# Side-chain requirements for a minibinder against a STAS/SEC14 domain protein

A surface rich in aromatic and aliphatic side chains, but interrupted by charged and polar groups, poses a double problem: a binder must cover the nonpolar area closely while compensating any polar group it removes from water. The site considered here, on a STAS/SEC14 domain-containing protein from Methanofollis, is of this kind.

Target sequence: MIEKLDQSEGKVVGYRVSGRLTAADYDRIFADAGGVIGEYGAIRMLCDMEEFQGVELAALWEDFEFGIKYGRSVERLAIVGDAAWEKWIARLAVPLYAHEGRYFPESERDAAWVWLREGTG

The starting design is a helical minibinder of 94 residues: SLEELIDKISKMFEKGVKKLLKEGESLDFVIKFAARFLIVSFLVVRSYVKEKIKDLDEEEEEEISIKIFILLAKRFSKIFKRVVKEHKKEKKNQ

This is the structural model for those sequences.
Amino acid sequence: MIEKLDQSEGKVVGYRVSGRLTAADYDRIFADAGGVIGEYGAIRMLCDMEEFQGVELAALWEDFEFGIKYGRSVERLAIVGDAAWEKWIARLAVPLYAHEGRYFPESERDAAWVWLREGTG
Amino acid sequence: SLEELIDKISKMFEKGVKKLLKEGESLDFVIKFAARFLIVSFLVVRSYVKEKIKDLDEEEEEEISIKIFILLAKRFSKIFKRVVKEHKKEKKNQ
Repeated sequence: MIEKLDQSEGKVVGYRVSGRLTAADYDRIFADAGGVIGEYGAIRMLCDMEEFQGVELAALWEDFEFGIKYGRSVERLAIVGDAAWEKWIARLAVPLYAHEGRYFPESERDAAWVWLREGTG
Repeated sequence: SLEELIDKISKMFEKGVKKLLKEGESLDFVIKFAARFLIVSFLVVRSYVKEKIKDLDEEEEEEISIKIFILLAKRFSKIFKRVVKEHKKEKKNQ
């Protein structure tokens, strides 16, 4: 399940990711992120993965398609999590998904928003 | 089964690598594809395993997650090396 966070504003958008991501979930992110990139020329993303359980097999190709179409437009990516495996996998993933990326533990969620908003106004 | 899931993912990976090479994509681009595919495949397989094994503590979950990642990385590396070698051989013969 994907839920857009109320803290989203301008090119800085946040999503809470819970359960197992489906192809429909990826379609929702594609549509929302594509709109933001179209309007602002770039996007900065927070992904809250505290309730994240995984990705279904059917969605595997959707991630690659997003990277082809929008990967150069992701200026900053913040991944918020609380599990050890999330931390190391996020550190491996971040350079593949954005120009700049960071992992934040849940206790530092506010710092993630501050970092994403740097230089935007 | 776990074996069937990993086999299906492996076939998808091989098909993707072959397709990109045939389309003339640079090796750097294909390597990036492989890295992203590995990460998402890890998330798929980990989710499957977590559904099958109950009552794991945090240390056990971490150990299983690392084992899954290494298994997939080894499998994909073997496939990648073979497919790239075959592609270079085909270009040499043209």

Nothing here has been assayed; all structures and all effects on binding are a model's predictions. Each trial makes one or more replacements in the working design, the best sequence up to that point, and is judged against it.

## 1. Position 31

Replacing I with T at position 31 leaves the modelled interaction essentially unchanged. Neither side chain keeps a steady contact with the target from this position in the binder's second helix, which probably explains the indifference. The starting sequence remains the working design.

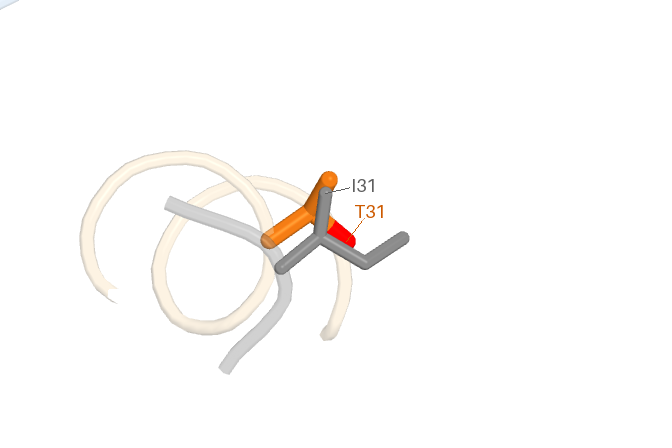
I to T at position 31, with the old side chain gray and the new one orange; target residues, blue in close-ups, are too distant to appear here. Throughout, dashed lines are the polar contacts of just the one model drawn; the text goes by what most predictions agree on, which may be fewer bonds.

## 2. Positions 40 and 66

With V to T at position 40 and I to F at position 66, the modelled interaction gets stronger, and both replacements enter the working design. In helix 2, V40 lies against target V55, L60 and D63. T40 gives up V55, keeps the others, and forms hydrogen bonds to target D63 and Y97. In helix 3, F66 only grazes target W88, against which I66 rested.

Threonine is close to valine in size but offers a hydroxyl to the polar groups it covers. This is a plausible source of the gain, although neither replacement is tested alone.

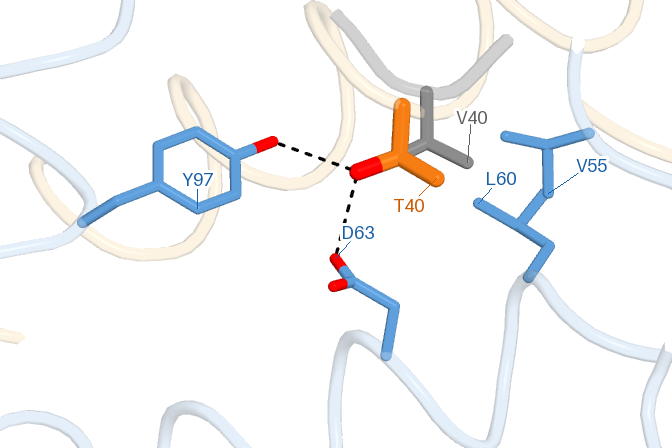
V to T at position 40, with target V55, L60, D63 and Y97.

## 3. Position 44

The calculation strongly disfavors V to A at position 44. Valine, in helix 2, spans target V55, E56 and L57, whereas alanine reaches only V55. Removing the branched side chain probably leaves this stretch poorly covered, and valine stays.

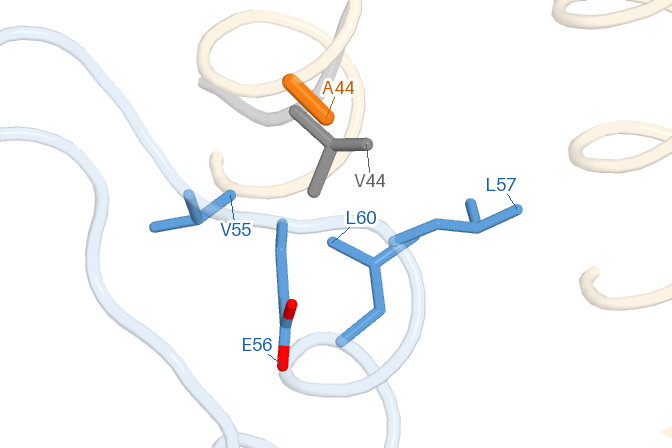
V to A at position 44, with target V55, E56, L57 and L60.

## 4. Position 16

G to A at position 16 is favored by the calculation and joins the working design. Glycine, in helix 1, scarcely reaches target W61 and F64; alanine rests against both rings, and binder K19 also gains contact with F64. The methyl group may fill a small gap, and alanine's greater helix propensity may help as well.

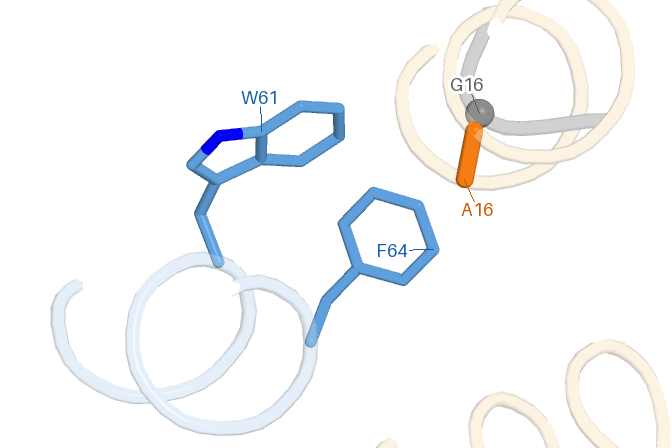
G to A at position 16, beside target W61 and F64.

## 5. Position 41

S to A at position 41 makes no appreciable difference to predicted binding and is not kept. From helix 2, alanine meets target L60 more fully than serine does, and binder F66 settles against target W88. These added contacts bring no evident benefit.

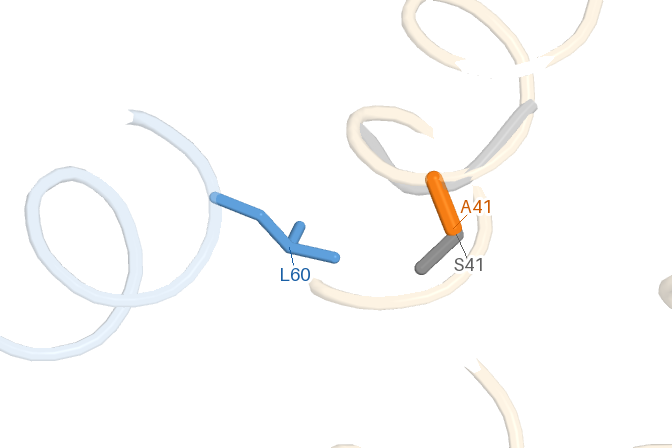
S to A at position 41, beside target L60.

## 6. Positions 16 and 61

When A to E at position 16 accompanies E to Q at position 61, the modelled interaction gets much weaker, and both are discarded. Beforehand, binder A16 sits against target W61 and F64, while binder E61, in helix 3, only brushes target W85. The variant cannot be placed reliably on the target, so its contacts are unknown. Forcing a larger, charged group against aromatic rings is a likely cost, but the pairing leaves this unproven.

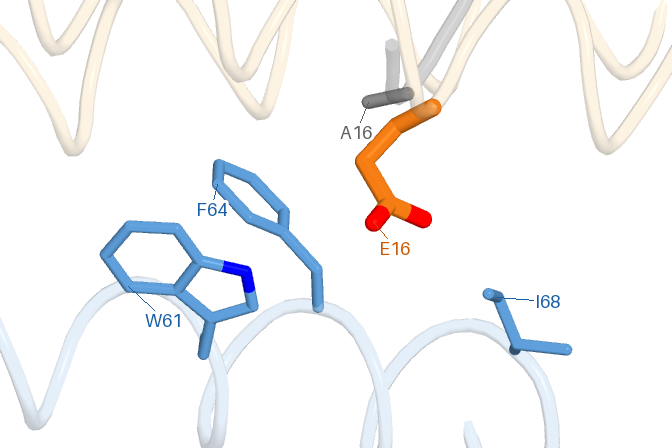
A to E at position 16, with target W61, F64 and I68.

## 7. Positions 36 and 51

R to Q at position 36, combined with E to K at position 51, is heavily disfavored by the calculation. Both lie in helix 2. Binder R36 forms a salt bridge with target D63 and a hydrogen bond to its backbone; neutral glutamine loses these, although it contacts target L96 and Y97. At position 51, a salt bridge with target R20 gives way to neighboring positive charges. Either electrostatic change could contribute, and neither replacement is retained.

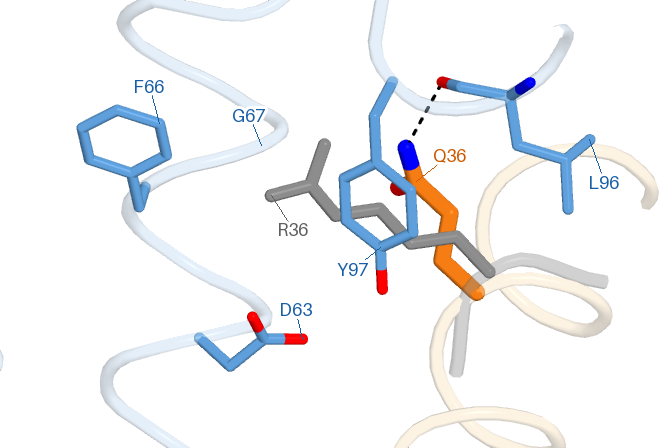
R to Q at position 36, with target D63, L96 and Y97 among the residues drawn.

## 8. Position 44

V to Y at position 44 greatly weakens the modelled interaction. Tyrosine keeps valine's contacts with target V55, E56 and L57 and adds L60. Elsewhere, however, binder M12 loses target W61, and binder R36 loses its hydrogen bond to the backbone of target D63. The ring may be too bulky to let the helices seat properly. Since alanine also fares poorly, the position appears to need an intermediate size, and valine is kept.

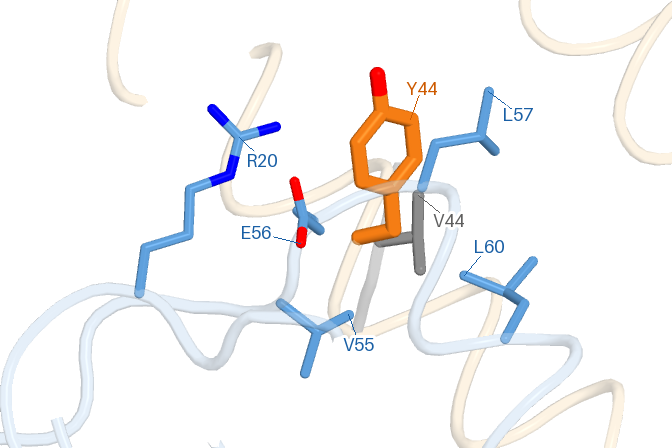
V to Y at position 44, with target R20, V55, E56, L57 and L60.

## 9. Position 51

The calculation is largely indifferent to E to A at position 51, so glutamate remains. Alanine abolishes the salt bridge with target R20 and makes no lasting contact in its place. The bridge therefore seems dispensable, which casts suspicion on position 36 in trial 7, although removing a charge is milder than reversing it.

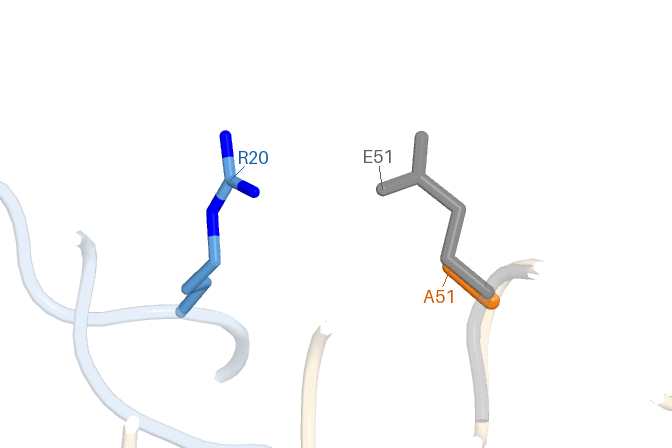
E to A at position 51, near target R20.

## 10. Positions 20 and 36

The modelled interaction becomes far weaker with L to M at position 20 and R to L at position 36, and the pair is set aside. In helix 1, methionine keeps leucine's contact with target F64 but loses I68. Binder L36 lies against target F64, L96 and Y97 but cannot pair with D63. Nonpolar contact may be a poor substitute for that pairing, though the two effects are not separated.

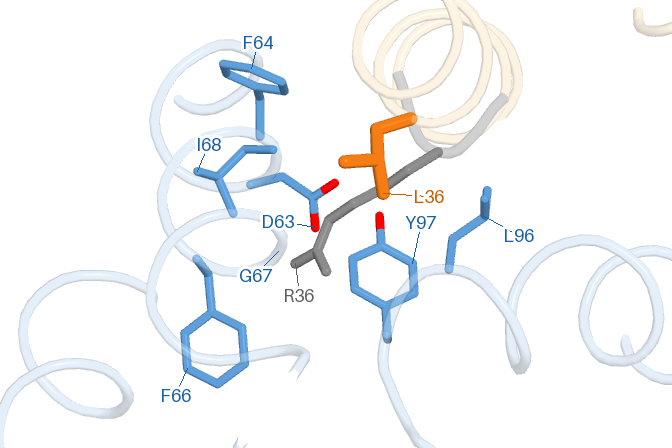
R to L at position 36, with target residues including D63, F64, L96 and Y97.

## 11. Positions 36 and 39

Together, R to K at position 36 and I to K at position 39 are strongly disfavored by the calculation, and neither is adopted. Binder K36 retains a salt bridge with target D63 but lacks the hydrogen bonds to the D63 backbone and Y97. Binder K39, one turn along helix 2, keeps target I89 and exchanges contact with Y97 for a hydrogen bond to the backbone of V94. Binder T40 also loses its bond to target Y97. Both the disrupted polar network and a new charge in nonpolar surroundings could be costly.

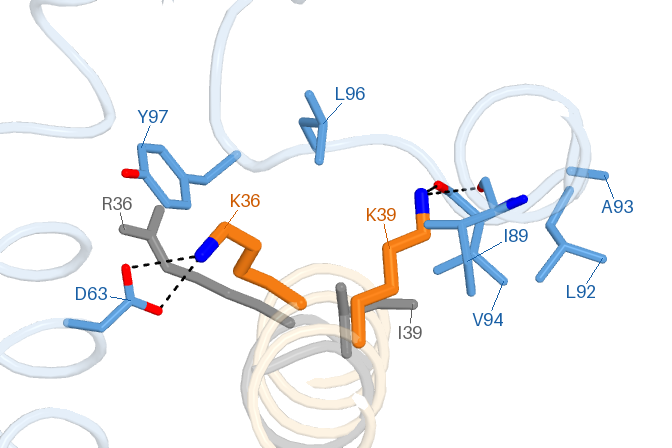
R to K at position 36 and I to K at position 39, with target residues including D63, I89, V94 and Y97.

## 12. Position 36

Made alone, R to K at position 36 leaves the modelled interaction much weaker. Here lysine touches target Y97 but makes neither the salt bridge to target D63 nor the former hydrogen bonds. Positive charge is apparently insufficient; the reach and hydrogen-bonding geometry of the guanidinium group probably matter. The working design keeps arginine.

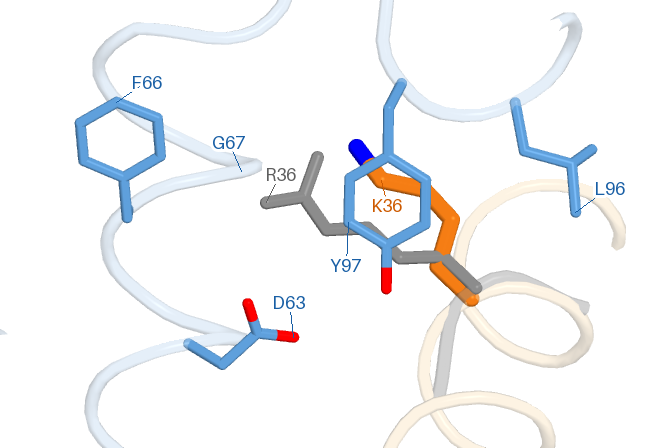
R to K at position 36, with target D63, F66, G67, L96 and Y97.

## 13. Position 16

A to V at position 16 is sharply disfavored by the calculation, and alanine stays. Valine still meets target W61 and F64, but binder K15 and F37 lose contact with W61, and binder L20 with target I68. A branched side chain may prop the surfaces apart. The results with glycine, glutamate and valine are all consistent with room for about one methyl group.

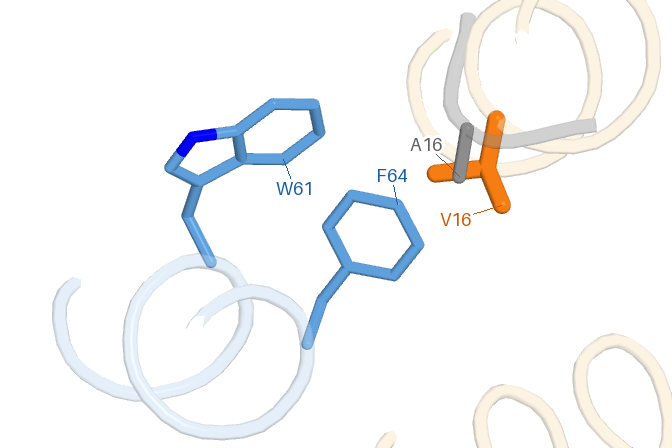
A to V at position 16, beside target W61 and F64.

## 14. Position 25

Predicted binding holds level after E to R at position 25, which is not taken up. In this binder loop, glutamate has marginal contact with target R72, and arginine has equally marginal contact with target I68. Such a peripheral location probably accounts for the tolerance of charge reversal.

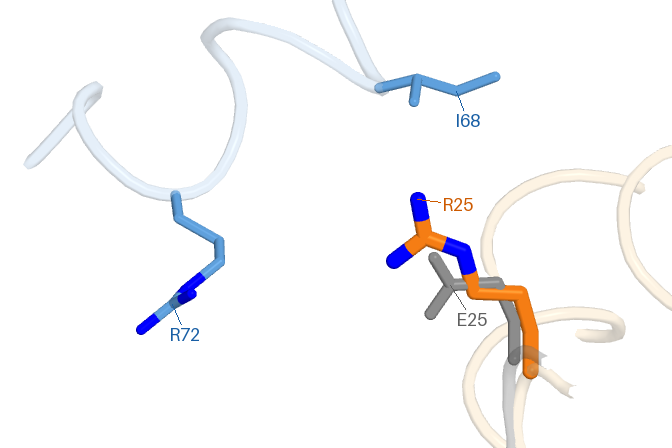
E to R at position 25, near target I68 and R72.

## 15. Position 33

F to M at position 33 strengthens the modelled interaction and becomes part of the working design. Phenylalanine, in helix 2, contacts target F64, G67 and I68; methionine keeps only F64 and G67, while binder E62 gains contact with target A84. A flexible side chain may fit the target helix more easily than a rigid ring, but the contacts alone do not explain the gain.

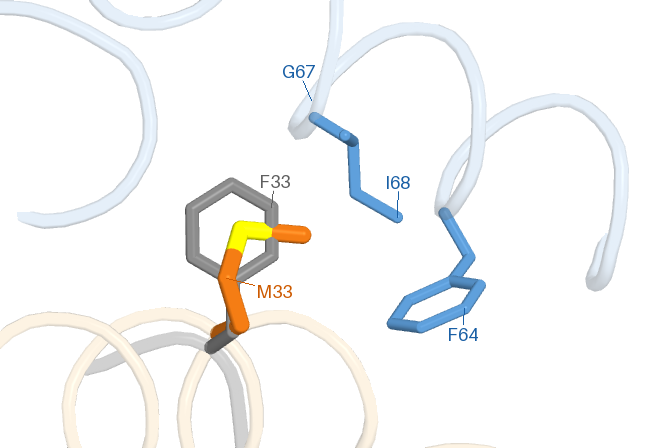
F to M at position 33, with target F64, G67 and I68.

## 16. Position 62

E to N at position 62 is roughly neutral in the calculation, and glutamate is retained. From helix 3, asparagine preserves the contact with target A84 and the hydrogen bonds to target W88 and the W85 backbone, though it no longer rests against W85. Hydrogen bonding seems to matter more here than charge.

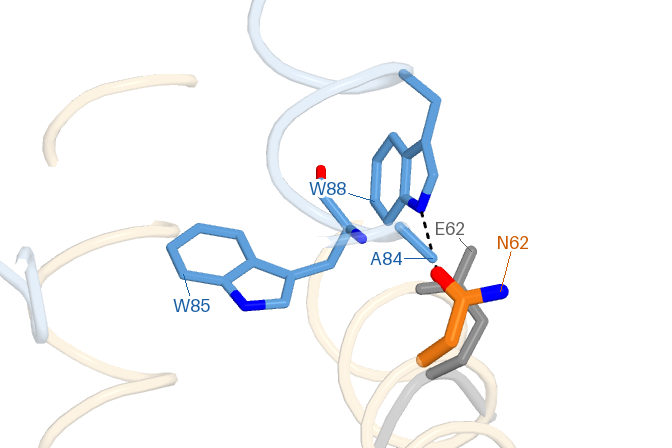
E to N at position 62, with target A84, W85 and W88.

## 17. Position 41

S to A at position 41, now in the presence of binder M33, again has little effect on the modelled interaction. Alanine improves on serine's slight contact with target L60, while binder E62 loses target A84. Either small residue appears acceptable, and serine remains.

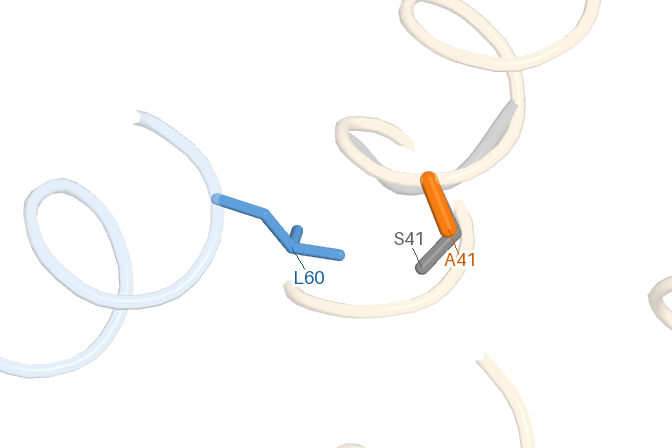
S to A at position 41, next to target L60.

## The resulting design and what the predictions favor

The best design overall carries G to A at position 16, F to M at position 33, V to T at position 40 and I to F at position 66. Its modelled interaction is far stronger than that of the starting design, and its interface is predicted with confidence.

Final sequence: SLEELIDKISKMFEKAVKKLLKEGESLDFVIKMAARFLITSFLVVRSYVKEKIKDLDEEEEEEISFKIFILLAKRFSKIFKRVVKEHKKEKKNQ

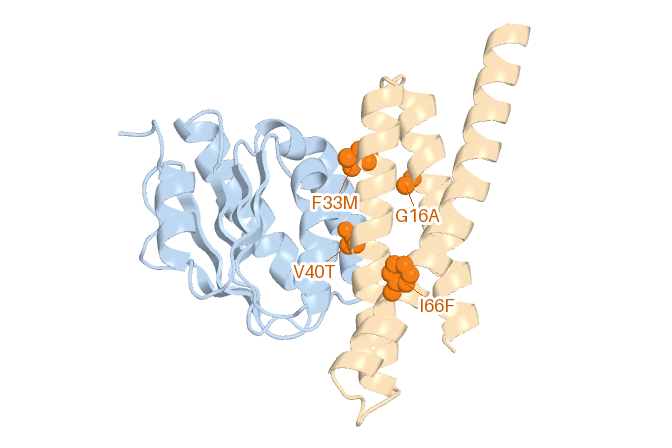
The final complex, with the target pale blue, the binder pale orange and the side chains that differ from the start as orange spheres.

The predictions favor a broad nonpolar face surrounding a precise polar center. Binder L5, I9, M12, L20 and F37 cover the target helix bearing L57, L60, W61 and F64, while binder I39, F42, L43 and F69 cover the region around target W85, W88 and I89. None of these binder positions is varied alone, so their roles rest mainly on modelled contacts. At the center, target D63 and Y97 are best served by arginine at binder position 36 and probably by threonine at 40, whose benefit is seen only alongside phenylalanine at 66.

Around this center, the calculation prefers closely fitted binder side chains: alanine at 16, valine at 44 and methionine over phenylalanine at 33. Positions 25, 31, 41, 51 and 62 tolerate the single replacements tried. The predictions argue against giving up arginine at 36, even for lysine, against exceeding alanine's size at 16, and against making 44 much smaller or larger. On the less certain evidence of paired replacements, they also discourage charge at the nonpolar contacts of positions 16 and 39.